# Mutating a minibinder against an LppP/LprE family lipoprotein

The binder covers a surface made of loops on an LppP/LprE family lipoprotein from Dietzia sp. oral taxon 368. These loops offer hydrophobic side chains for packing, alongside hydroxyl and backbone groups for hydrogen bonding.

Target sequence: MRAGPPQRRANPIVHCMIADAVATLAPFPSLPEVKWSTDPIEDNVSSDSELSAALVTLEGATISSPIHVLLFHRGKFLGTATDQAIPGVQLLDNASTSTEVAIAFKELGTPHAGQPTWTGTATFRWLDSRVYRSGELPYGITSSFPRRGDGK

Starting binder, 83 residues: GKEEKIKELYELKEKFKDLMSKLSEETKEKLEKDSFLYFVLKNMEKFLEKIEEYKEEPPEYLDKYVDDLIKDFKIVEKWLEKQ

Predicted starting complex, target first:
Amino acid sequence: MRAGPPQRRANPIVHCMIADAVATLAPFPSLPEVKWSTDPIEDNVSSDSELSAALVTLEGATISSPIHVLLFHRGKFLGTATDQAIPGVQLLDNASTSTEVAIAFKELGTPHAGQPTWTGTATFRWLDSRVYRSGELPYGITSSFPRRGDGK
Amino acid sequence: GKEEKIKELYELKEKFKDLMSKLSEETKEKLEKDSFLYFVLKNMEKFLEKIEEYKEEPPEYLDKYVDDLIKDFKIVEKWLEKQ
Repeated sequence: MRAGPPQRRANPIVHCMIADAVATLAPFPSLPEVKWSTDPIEDNVSSDSELSAALVTLEGATISSPIHVLLFHRGKFLGTATDQAIPGVQLLDNASTSTEVAIAFKELGTPHAGQPTWTGTATFRWLDSRVYRSGELPYGITSSFPRRGDGK
Repeated sequence: GKEEKIKELYELKEKFKDLMSKLSEETKEKLEKDSFLYFVLKNMEKFLEKIEEYKEEPPEYLDKYVDDLIKDFKIVEKWLEKQ
């Protein structure tokens, strides 16, 4: 099971922010006929946070369905954390703050009843009016958000 | 039931082996470059390796995972039809 019950009550303002962001997503290349759901798997979106996220997937999702991590600065959508949507992404609430979003990538083949195993984590941090990432991205995926020091 | 889902897993395992045995090296390279398809195939492979464990102690959500794997296999099949 990918996620337990939603941890937050519905907030109409947050729902609209997420839905507006979802509307900007390109169709998923392998399943272009399937829509992105506006009901996030999980989120910590807040207009008060320098950085917050919503994790979204396709309607009718499976355990292998792709997930995009939508990043927000004080409620304004910034873009997706990674260029490609991939399965097995989870928000790490206890490692996330009002300025940082931490995500974990699950190891392949995790059994239903087993404790999840993580292949790695990545962190996105709002600093000096920009988002920087740290950690490693698995499976050859890329991100438009730079590491500190990536610029010249 | 769980017995029916285990039977479906064995059937999927045979289909998976057949599919993988027919792939050209070029097609395998393309699959490895697509992070989503790579994840689907590797996840499926690892799950199918554990059928005997699931038979002996079926996990609570076995039915959903089997159904999901079958859907994922169809995604791979559709992708291959385009190659």

All structures and outcomes here are computed, and none has been tested experimentally. Each candidate makes one mutation in the template, meaning the best design so far, and is compared with it.

## Candidate 1: V40H

Binder V40, in helix 3, only grazes target S64. What does V40H do to the strength of the complex?

Prediction: Weakens it. No reliable pose emerges, perhaps because histidine is too bulky here.

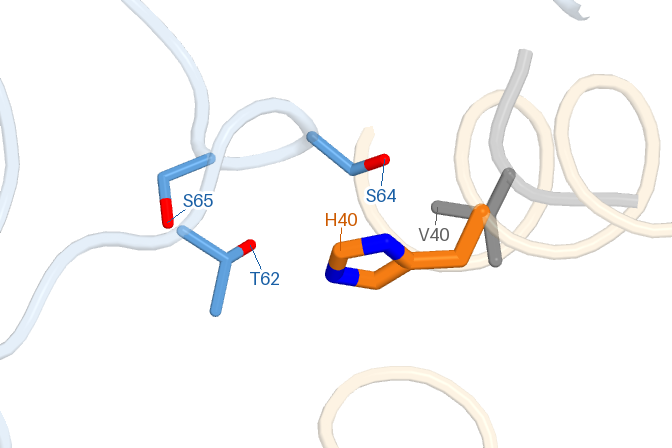
V40H near target T62, S64 and S65, with the old side chain gray, the new one orange and target residues blue. The close-ups each come from a single predicted structure, whose polar contacts are dashed; the description keeps to bonds found in a majority of the models.

## Candidate 2: Y65W

Binder Y65, in helix 4, rests against target I63 and H112. How does Y65W affect recognition of the target?

Prediction: Recognition looks essentially the same. Tryptophan meets target P111 instead, apparently an even trade.

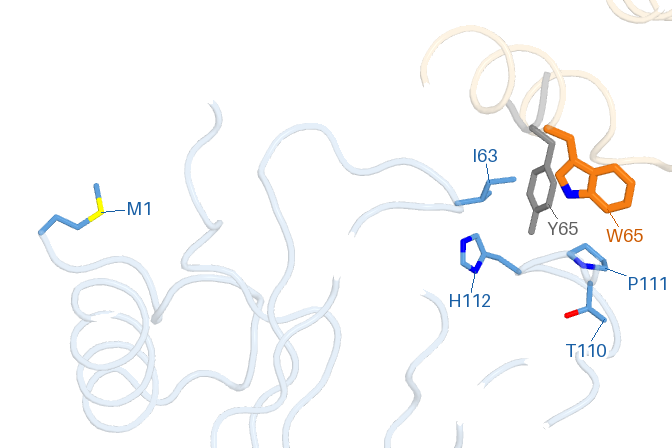
Y65W near target I63, T110, P111 and H112.

## Candidate 3: F39M

Binder F39, in helix 3, lies against target P87, L108 and Y139. What does F39M do to affinity?

Prediction: Leaves it about the same. Methionine keeps those partners, suggesting that this hydrophobic patch does not require an aromatic ring.

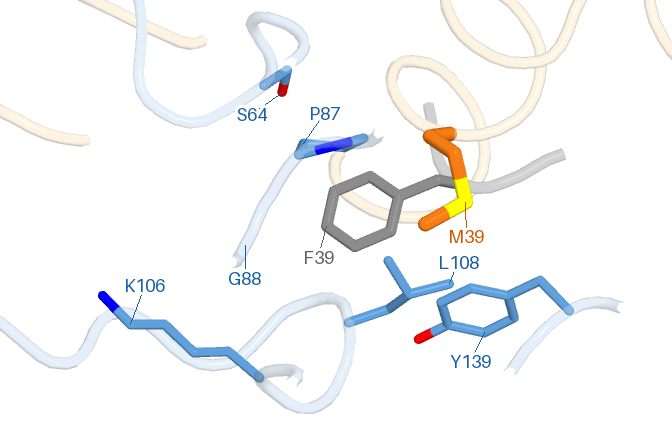
F39M near target P87, L108 and Y139.

## Candidate 4: I75V

Binder I75, in helix 4, touches target L31. What does I75V do to the strength of the complex?

Prediction: Nothing notable. The smaller valine still reaches L31, and binder K71 gains a hydrogen bond to the backbone of target G60.

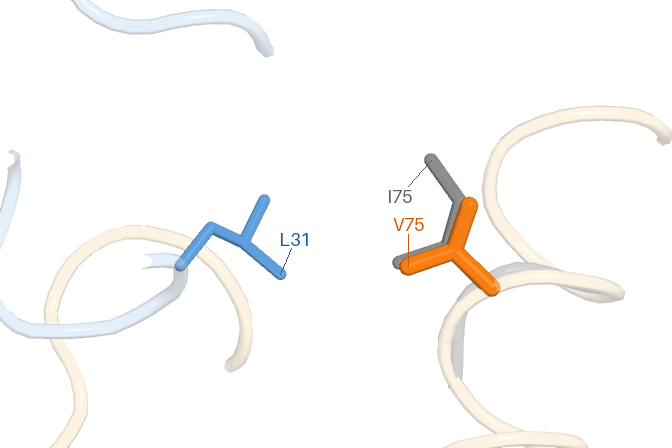
I75V near target L31, with the old binder laid onto the new pose.

## Candidate 5: N43K

Binder N43, in helix 3, hydrogen-bonds to the backbone of target G109. How does N43K affect recognition?

Prediction: Recognition suffers. The binder cannot be placed with confidence. A long, charged lysine may be a poor substitute for a short amide beside this backbone.

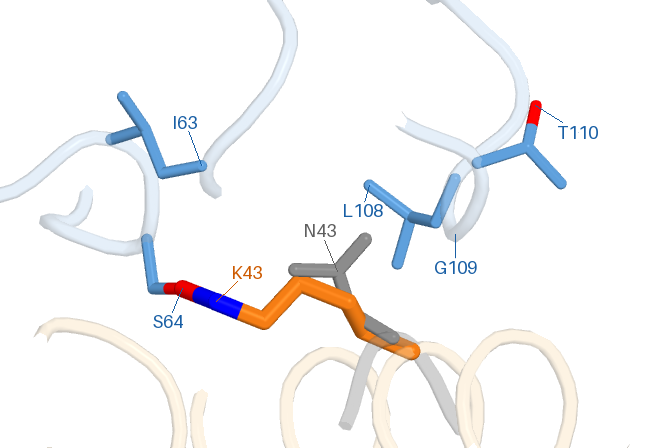
N43K near target S64, L108 and G109.

## Candidate 6: D72N

Binder D72, in helix 4, hydrogen-bonds to target T62 and S64. What does D72N do to affinity?

Prediction: Reduces it. The pose becomes uncertain. Asparagine is similar in size but neutral, so the target hydroxyls may prefer a charged acceptor.

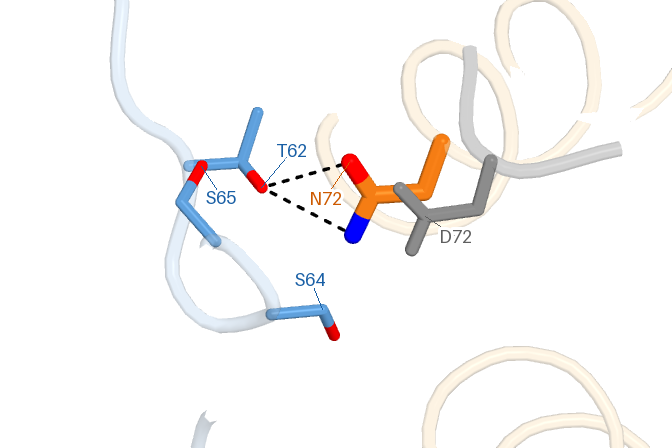
D72N near target T62, S64 and S65.

## Candidate 7: D72I

The template retains D72, bonded to target T62 and S64. What does D72I do to the strength of the complex?

Prediction: Weakens it. No dependable pose is found, plausibly because isoleucine's side chain cannot form hydrogen bonds.

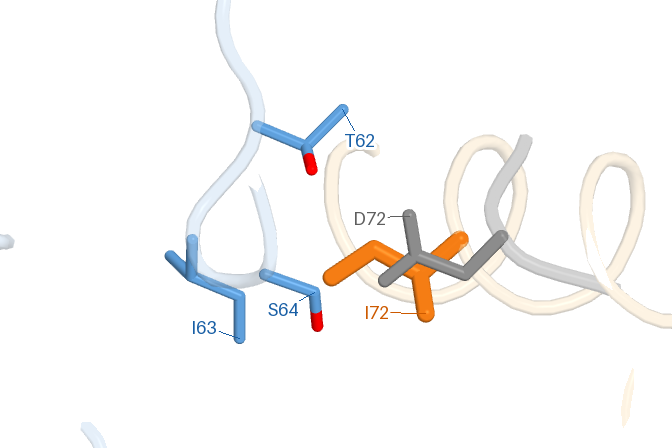
D72I laid onto the earlier design's pose, near target T62, I63 and S64.

## Candidate 8: K78Q

Binder K78, in helix 4, has no consistent target contact. How does K78Q affect recognition?

Prediction: Recognition is essentially unchanged. Glutamine finds no lasting partner either, so this charge seems to matter little.

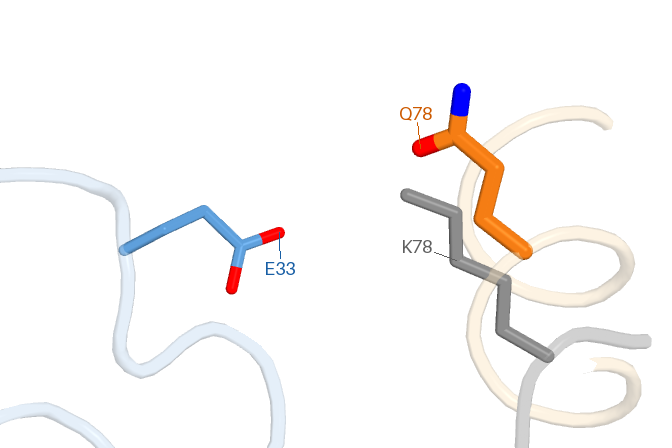
K78Q with target E33.

## Candidate 9: G1S

Binder G1 sits in a loop at the chain's start, without steady target contact. What does G1S do to affinity?

Prediction: Leaves it much as it was. Serine also stays unengaged, while binder F36 loses contact with target P87 at no evident cost.

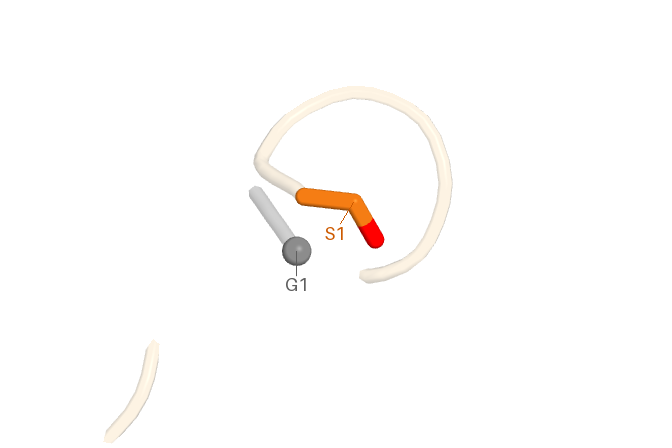
G1S, with no target residue close enough to draw.

## Candidate 10: D72L

Binder D72 links helix 4 to target T62 and S64 through hydrogen bonds. What does D72L do to the strength of the complex?

Prediction: Weakens it. The pose is again unreliable. Leucine, isoleucine and asparagine all lack the carboxylate, which is probably what this site needs.

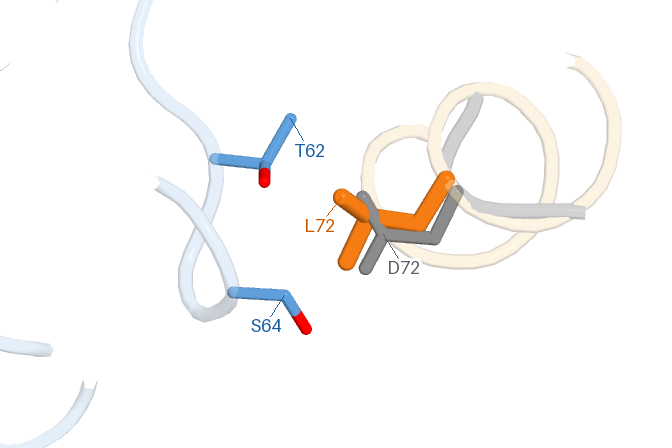
D72L laid onto the earlier design's pose, near target T62 and S64.

## Candidate 11: K46V

Binder K46, in helix 3, leans on target L108. How does K46V affect recognition?

Prediction: Recognition improves greatly, and K46V enters the template. Valine sits against target G109. Binder D34 and S35 gain hydrogen bonds to the backbones of target S30 and A85, respectively. Binder F36 trades target S30 and P87 for L31, and binder N43 loses its bond to G109. A shorter, uncharged side chain may let helix 3 settle differently across the loops.

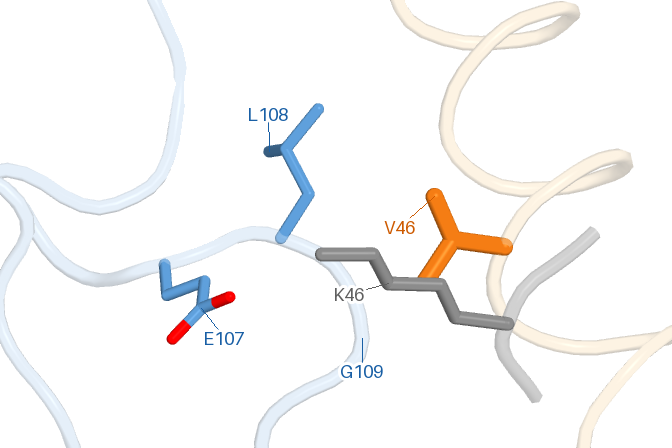
K46V near target E107, L108 and G109.

## Candidate 12: F39V

In the new template, binder F39 touches target I86, P87, L108 and Y139. What does F39V do to affinity?

Prediction: Leaves it about the same. Valine keeps target P87 and L108, loses I86 and Y139, and adds S64. As with methionine, hydrophobic character seems to suffice.

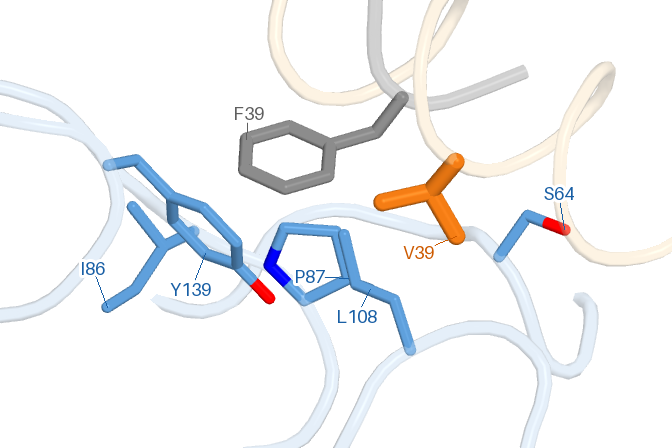
F39V near target S64, I86, P87, L108 and Y139.

## Candidate 13: K42M

Binder K42, in helix 3, makes no persistent target contact. What does K42M do to the strength of the complex?

Prediction: Strengthens it, and K42M is carried forward. Methionine reaches target L108, probably covering the leucine better than a charged lysine can. Contact with target I86 passes from binder F39 to binder S35.

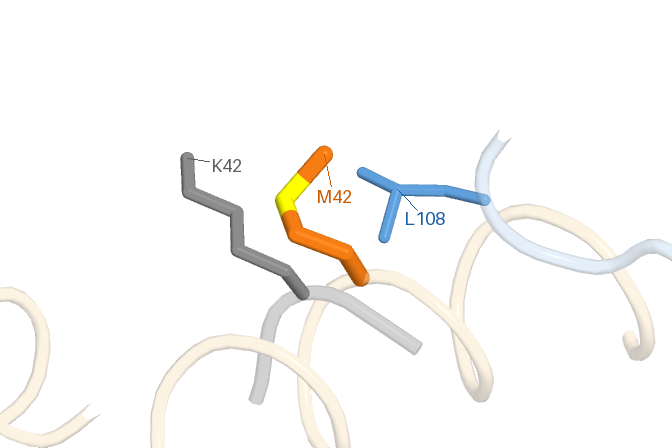
K42M near target L108.

## Candidate 14: D68Q

Binder D68, in helix 4, nestles against target T62 and I63 and hydrogen-bonds to the I63 backbone. How does D68Q affect recognition?

Prediction: Recognition suffers badly. No trustworthy pose remains. Glutamine is both longer and neutral, and either change could disrupt the backbone bond.

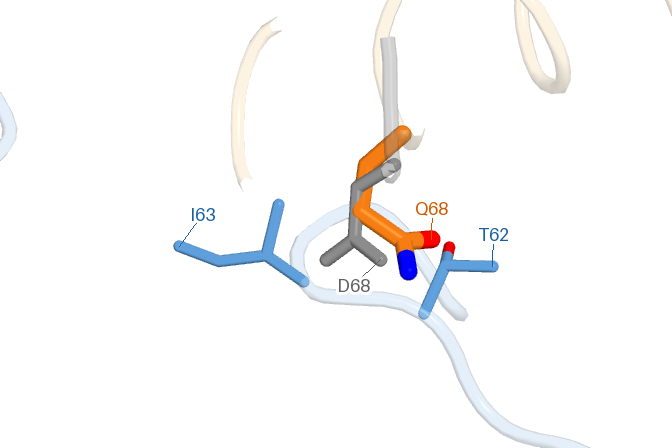
D68Q near target T62 and I63.

## Candidate 15: P58L

Binder P58 lies in a loop and has no regular target contact. What does P58L do to affinity?

Prediction: Raises it, and P58L joins the template. Leucine makes no steady contact itself, but binder Y61 now meets target H112, and binder L62 meets target T110 and P111. Binder N43, K71 and I75 lose contacts with target S64, G60 and L31, respectively. The effect seems indirect: removing proline may let the start of helix 4 shift.

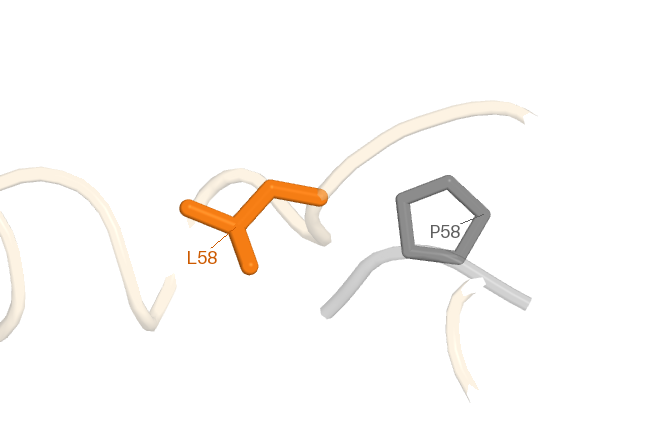
P58L, with the old binder laid onto the new pose and no target residue close enough to draw.

## Candidate 16: D34N

Binder D34, in the loop before helix 3, touches target F28 and hydrogen-bonds to the side chain and backbone of target S30. What does D34N do to the strength of the complex?

Prediction: Weakens it greatly. Asparagine still touches and bonds to S30, but loses its backbone and F28. Despite some new contacts elsewhere, binder K33 and S35 lose their bonds to target Q84. The carboxylate may hold this whole stretch in place.

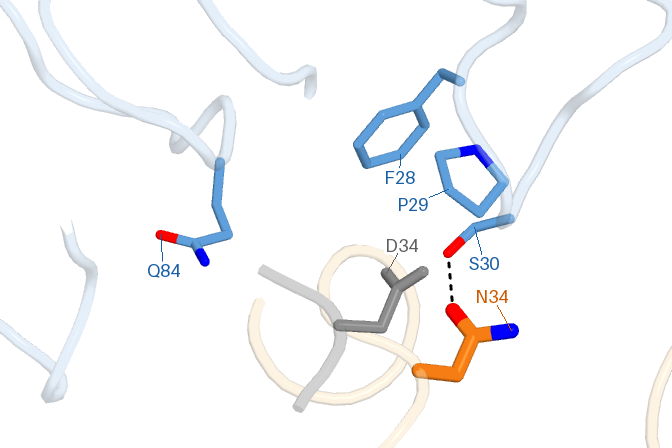
D34N near target F28, P29, S30 and Q84.

## Candidate 17: V40N

Binder V40, in helix 3, just brushes target S64. How does V40N affect recognition?

Prediction: Recognition looks essentially the same. Asparagine also just brushes S64 and, being smaller than histidine, may fit more easily. Binder K33 and S35 lose their bonds to target Q84, while binder F39 and D72 gain contacts with target I86 and S64, respectively. Losing the Q84 bonds is therefore unlikely to explain D34N by itself.

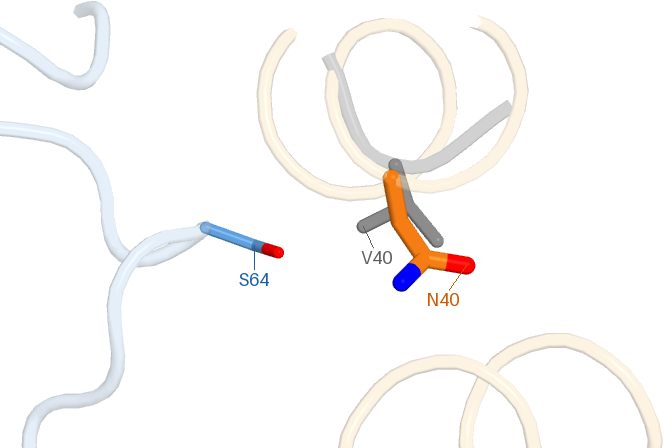
V40N near target S64.

## The final design: K42M+K46V+P58L

The best design carries K42M+K46V+P58L. It has a confidently modelled interface and is predicted to be far better than the start.

Final sequence: GKEEKIKELYELKEKFKDLMSKLSEETKEKLEKDSFLYFVLMNMEVFLEKIEEYKEELPEYLDKYVDDLIKDFKIVEKWLEKQ

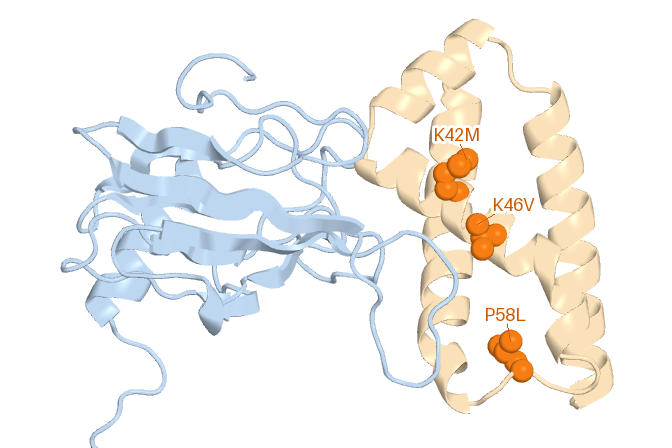
The whole final complex, with the target pale blue, the binder pale orange and the mutated side chains as orange spheres.

## What this target wants from a binder

The predictions favor short polar anchors against the target's loops: binder D34 at target S30, binder D68 at the target I63 backbone, binder D72 at target T62 and S64, and binder N43 at the target G109 backbone, a bond present again in the final design.

They also favor hydrophobic cover. Binder F36 lies against target F28, L31 and P66, though it is never mutated here. Binder position 39 accepts phenylalanine, methionine or valine against target P87 and L108. Near target L108 and G109, methionine at binder position 42 and valine at 46 are preferred to lysine. Leucine at binder position 58 appears to help helix 4 meet target T110 to H112.

On the binder, the predictions argue against removing the charge of D34, D68 or D72, even with a similar amide, and against lysine at position 43 or histidine at 40.